Designing a minibinder against an Asticcacaulis AMP-dependent synthetase/ligase domain-containing protein

The target, an AMP-dependent synthetase/ligase domain-containing protein from Asticcacaulis: MTIVERLNTAIAQAMQSQQVISQFDLTTADYNELRRLAAIGDLTAAGFDTAHVTFRGYPLHHNVVIGTSMAVTSRGAIFLWNALTEKTTPSGGGLRNSRA

The starting minibinder: SEEIEEEIEIINRLQRKLKRRAARIIAEMMKFMAENANSADEEEIARVMRRLIRRIYALNRRHEVLERLRDALEEELEEEQ

Every structure and outcome here was computed, and none was confirmed by experiment.

What A22L did, basically, was sharply reduce predicted binding. Ala22, on the binder's first helix, had rested against the target's Val65, and with leucine the binder could no longer be placed reliably. The spot may be too tight for a larger side chain.

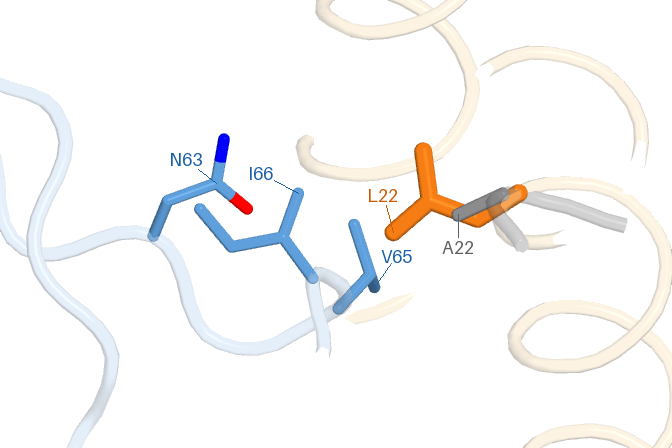
A22L, overlaid on the earlier pose near target Asn63, Val65 and Ile66, with the old side chain gray, the new one orange and target residues blue. Dashes in these pictures mark polar contacts in a single prediction; the text follows the consensus of the predictions, so the two can differ.

The R24K variant of the binder kept its predicted affinity. Neither arginine nor lysine at this first-helix position made lasting contact with the target. The starting design remained the current lead.

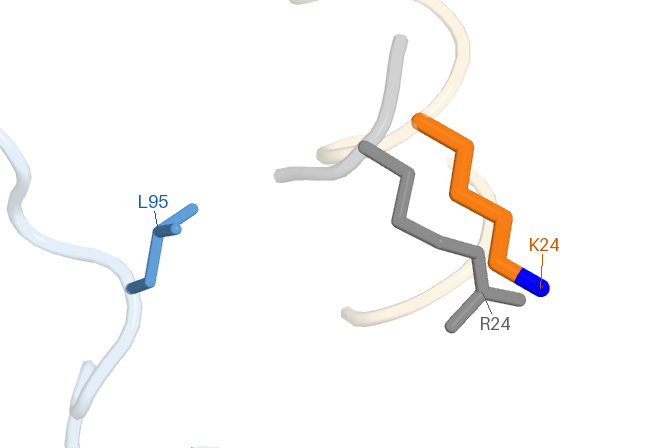
R24K, shown with target Leu95.

In our computational screen, K19W with M29I was predicted to weaken binding greatly. On the first helix, Lys19 had leaned on the target's Val65, while Met29 only grazed target Met70 and Ala77. The variant had no reliable binding arrangement, and either substitution could have been responsible.

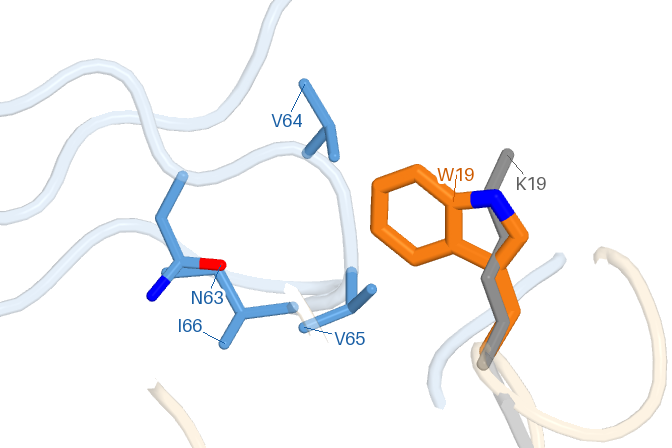
K19W, overlaid on the earlier pose beside target Asn63, Val64, Val65 and Ile66.

What R24G and I26Y did together was cut predicted binding severely. Position 24 still made no steady contact. Tyr26 kept isoleucine's contacts with target Met70 and Phe79, reached Ile66 and hydrogen-bonded to the Thr68 backbone, but the binder's Met33 lost its hold on target Gly76, Ala77 and Phe79. The bulky ring may have shifted the first helix, or glycine may have loosened it.

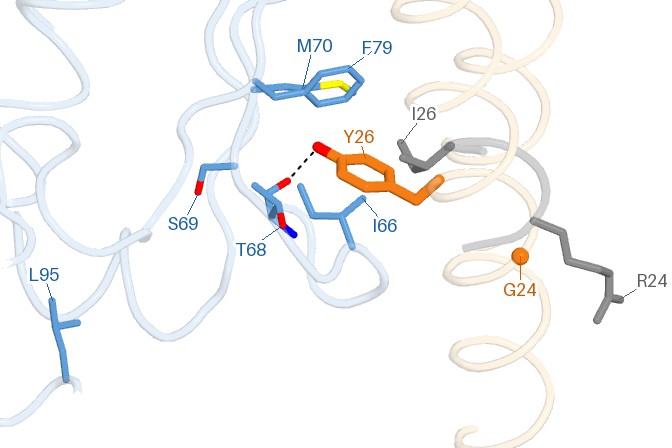
I26Y and R24G, with target Ile66, Thr68, Met70 and Phe79.

The R24E variant held on to its predicted affinity and was not carried forward. Glutamate stayed clear of the target just as arginine had, which probably explains why even reversing the charge mattered so little.

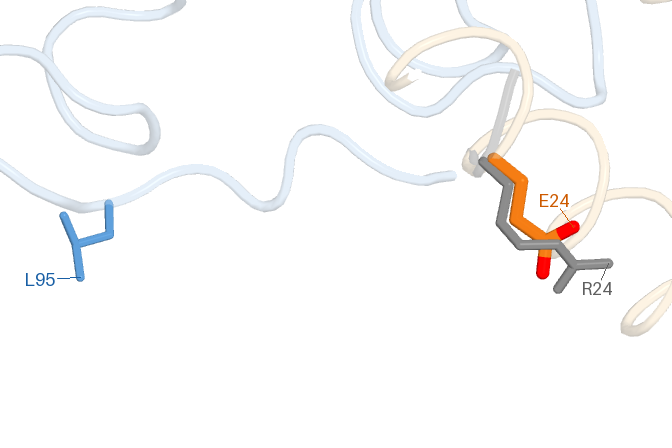
R24E, shown with target Leu95.

A27P with I53V was predicted to weaken binding drastically. Pro27 picked up a contact with target Leu95, and Val53, on the second helix, still met target Val72. However, the binder's Ile26 lost target Met70, and its Met33 lost Gly76 and Ala77. Proline disrupts helical hydrogen bonding, making it a likely culprit, though neither substitution was tested alone.

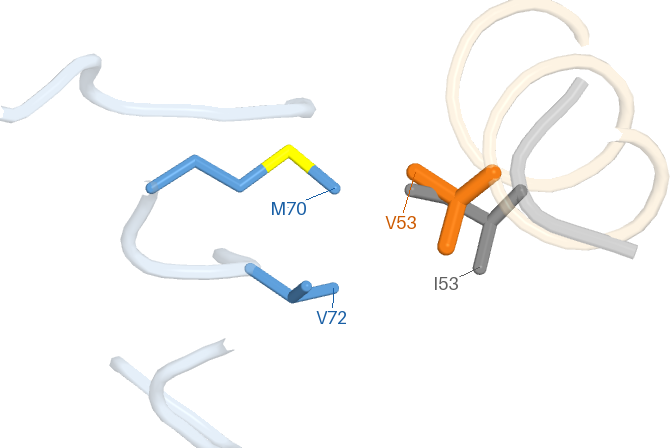
I53V, beside target Met70 and Val72.

What M33Q did was boost predicted binding. Met33, late in the first helix, had lain against target Gly76, Ala77 and Phe79. Glutamine instead hydrogen-bonded to the Ala77 backbone, while the binder's Met29 settled against Phe79. Some contacts faded, including a backbone hydrogen bond from the binder's Asn36 to target Arg75, but a polar partner for the target's strand backbone seems to have been worth more. This design became the current lead.

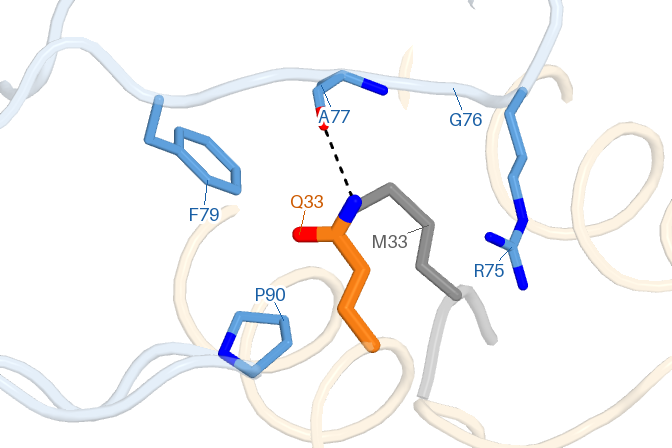
M33Q, with target Arg75, Gly76, Ala77 and Phe79.

The Y57N variant lost much of its predicted affinity. Tyr57, on the second helix, had hydrogen-bonded to target Gln23 and Asp25 and pressed against Asp25. Asparagine merely brushed target Asp25 and Asn63. Although polar, it was probably too short to reach those partners properly, and contacts regained elsewhere did not compensate.

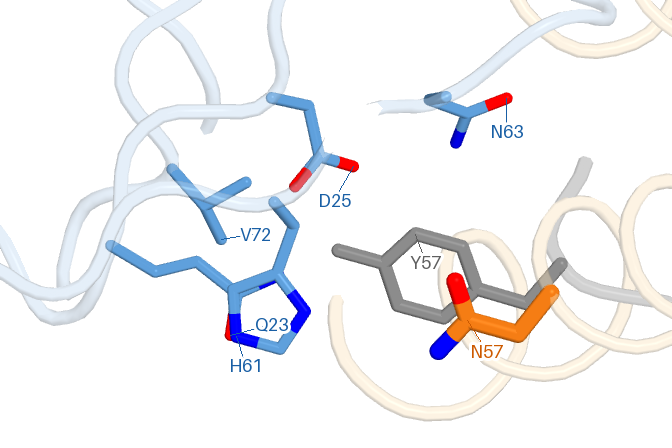
Y57N, with target Gln23, Asp25, His61 and Asn63.

In the screen, M49F was predicted to leave binding about unchanged. Met49, on the second helix, covered target Gly76 and Ala77, and phenylalanine extended this to Val72. The binder's Ile26 regained target Met70 while its Met29 lost Phe79, so the changes may have cancelled out. The current lead kept methionine.

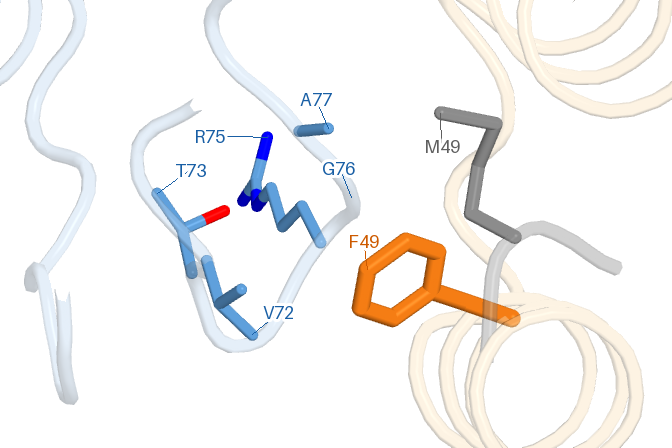
M49F, with target Val72, Gly76 and Ala77.

What A22K and E64L did, as a pair, was greatly reduce predicted binding. The binder's Glu64, on the second helix, had made no lasting contact, whereas Ala22 sat against target Val65. As with A22L, no dependable bound arrangement emerged. That again suggested crowding at position 22, although E64L may have contributed.

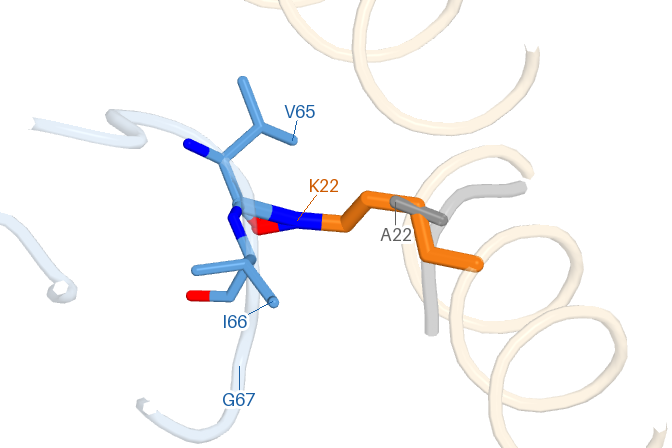
A22K, beside target Val65, Ile66 and Gly67.

The H63F variant retained its predicted affinity without displacing the current lead. The binder's His63, on the second helix, lay against target Val64 and Val65, and phenylalanine did the same. Either flat ring appeared adequate for covering these nonpolar loop residues.

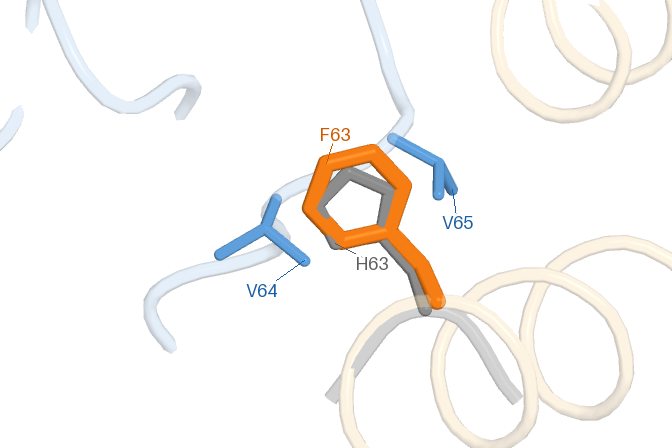
H63F, beside target Val64 and Val65.

A37M was predicted to make little difference to binding and was set aside. Position 37 lay in the loop between the binder's helices, and the longer methionine found no more steady contact with the target than alanine had.

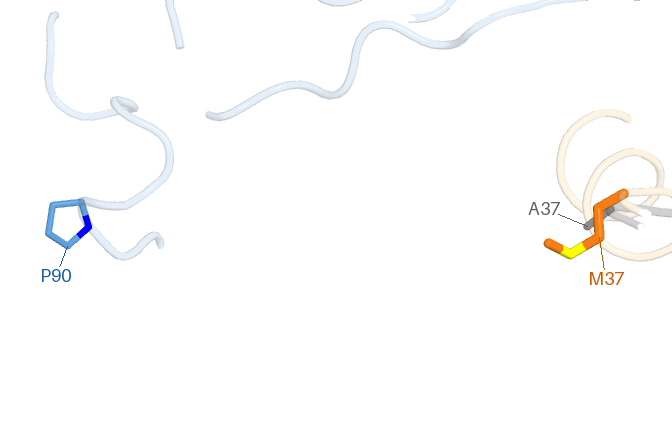
A37M, shown with target Pro90.

What M30W did, basically, was leave predicted binding as it was. Met30, on the first helix, had touched target Phe79 and Trp81, whereas tryptophan kept only Phe79. This aromatic patch tolerated the extra bulk without apparently rewarding it, and the substitution was not retained.

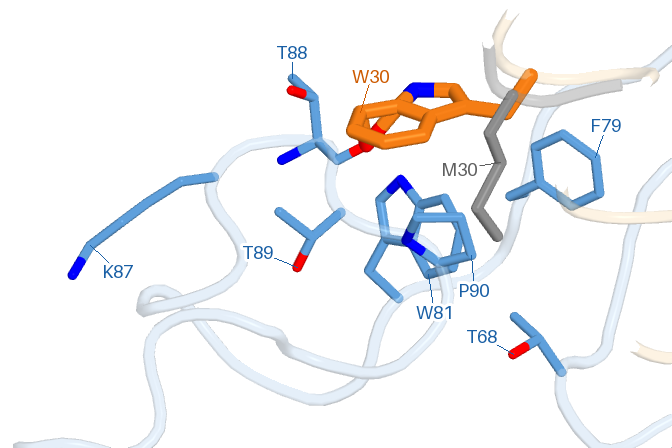
M30W, with target Phe79, Trp81 and Pro90.

The variant carrying I45L and I53N suffered a large loss of predicted affinity. Both second-helix isoleucines had only skimmed the target, Ile45 at Arg75 and Ile53 at Met70, Val72 and Gly76. Leu45 made no steady contact, and Asn53 still skimmed Met70 and Val72. Such small contact changes hardly explained the drop, though a polar asparagine may have been costly in these greasy surroundings.

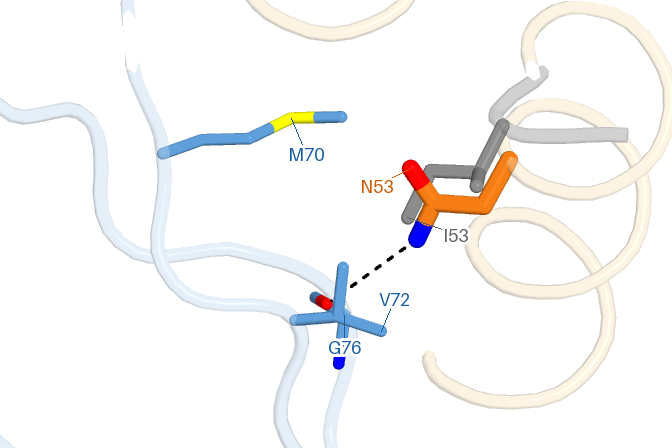
I53N, with target Met70, Val72 and Gly76.

In our computational screen, M29Y was predicted to weaken binding substantially. Tyrosine preserved Met29's contact with target Phe79, and it also met Ala77 and hydrogen-bonded to that residue's backbone. The contacts alone did not account for the loss. Possibly the rigid ring fitted less well than flexible methionine so close to the binder's Gln33.

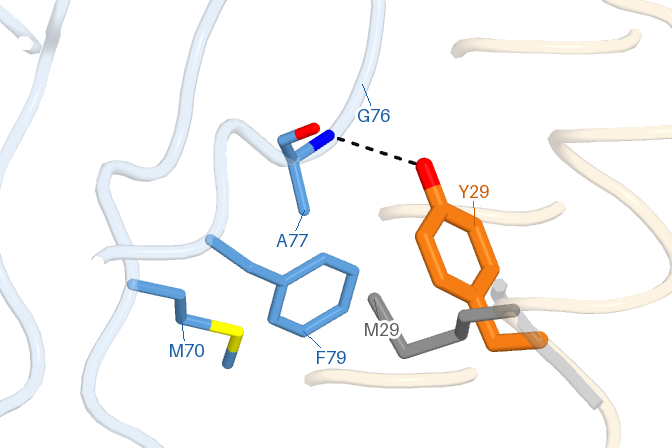
M29Y, with target Met70, Ala77 and Phe79.

What M30V and N60E did together was improve predicted binding. The smaller Val30 kept both target Phe79 and Trp81. On the second helix, Asn60 had touched target Asn63 and hydrogen-bonded to the Val64 backbone. Glu60 kept Asn63 but traded that bond for one to target His61, which it also lay against. A longer, acidic side chain plausibly suits a histidine partner, but the credit could not be divided between the substitutions. Both went into the current lead.

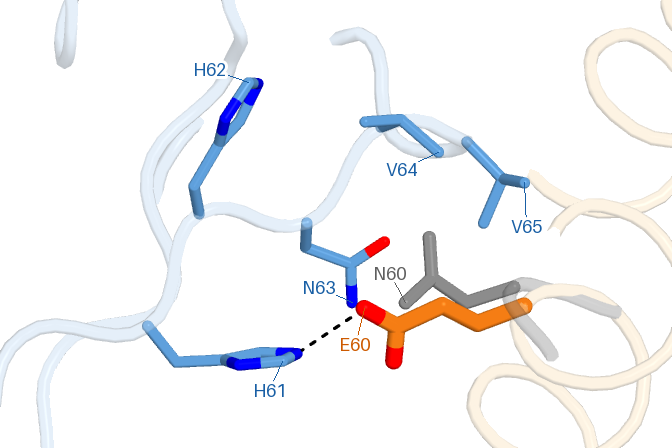
N60E, with target His61, Asn63 and Val64.

The K19Q and M29F double variant showed a steep fall in predicted affinity. Gln19 kept lysine's contact with target Val65 and added a hydrogen bond to the Val64 backbone, while Phe29 reached target Ala77 as well as Phe79. The contacts offered no clear cause. The result echoed M29Y, hinting that rings fit poorly at position 29, but K19Q could not be ruled out.

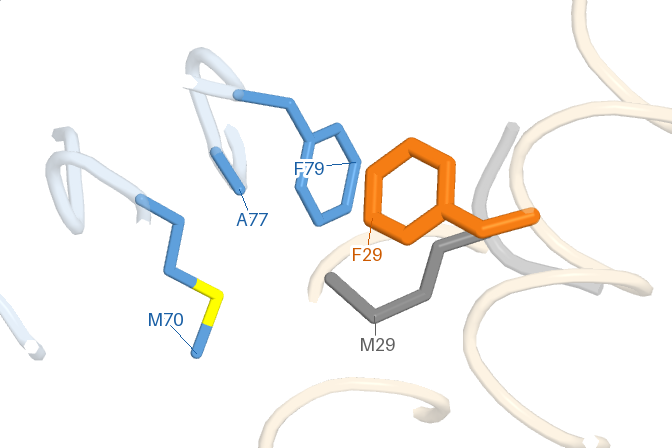
M29F, with target Met70, Ala77 and Phe79.

E42T was predicted to leave binding essentially unchanged and was not adopted. Glu42, early in the second helix, had formed a salt bridge with target Arg75 in the starting design but simply rested against it in the current lead. Threonine hardly reached Arg75, suggesting that this contact was by then contributing little.

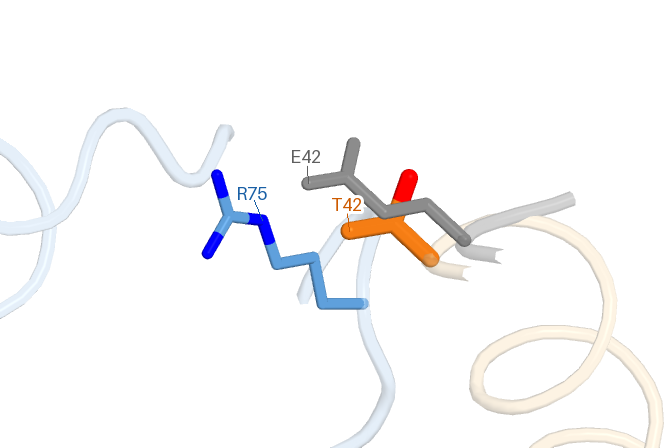
E42T, beside target Arg75.

The best design overall carried M30V, M33Q and N60E. It had a confidently modelled interface and was predicted to bind far better than the starting design.

Its sequence: SEEIEEEIEIINRLQRKLKRRAARIIAEMVKFQAENANSADEEEIARVMRRLIRRIYALERRHEVLERLRDALEEELEEEQ

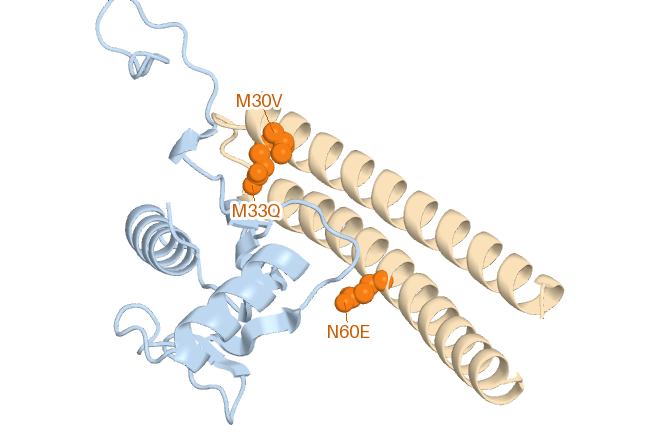
The final complex, with the target pale blue, the binder pale orange and side chains that differ from the start shown as orange spheres.

For this target, the predictions favor nonpolar packing supported by well-placed hydrogen bonds. On the polar side, they favor glutamine at binder position 33 for the target's Ala77 backbone and tyrosine at 57 for target Gln23 and Asp25. They also favor glutamate at 60, facing target His61, at least when paired with valine at 30.

Around target Phe79, the favored binder residues are the modestly sized Ile26, Met29 and Val30, with the first also reaching target Ile66 and the last Trp81. Against target Val65, the predictions favor a small Ala22, accompanied by Lys19 and either histidine or phenylalanine at 63. Methionine or phenylalanine at binder position 49 can cover target Gly76, while positions 24, 37 and 42 showed little sensitivity to single substitutions.

The predictions argue against enlarging binder position 22, shortening Tyr57 or placing an aromatic ring at 29. Less certainly, since they came in pairs, they also discourage replacing Lys19, putting tyrosine at 26, introducing proline or glycine into the first helix, and making position 53 polar. Extra contacts alone were a poor guide, as several designs that added them were predicted to bind far worse.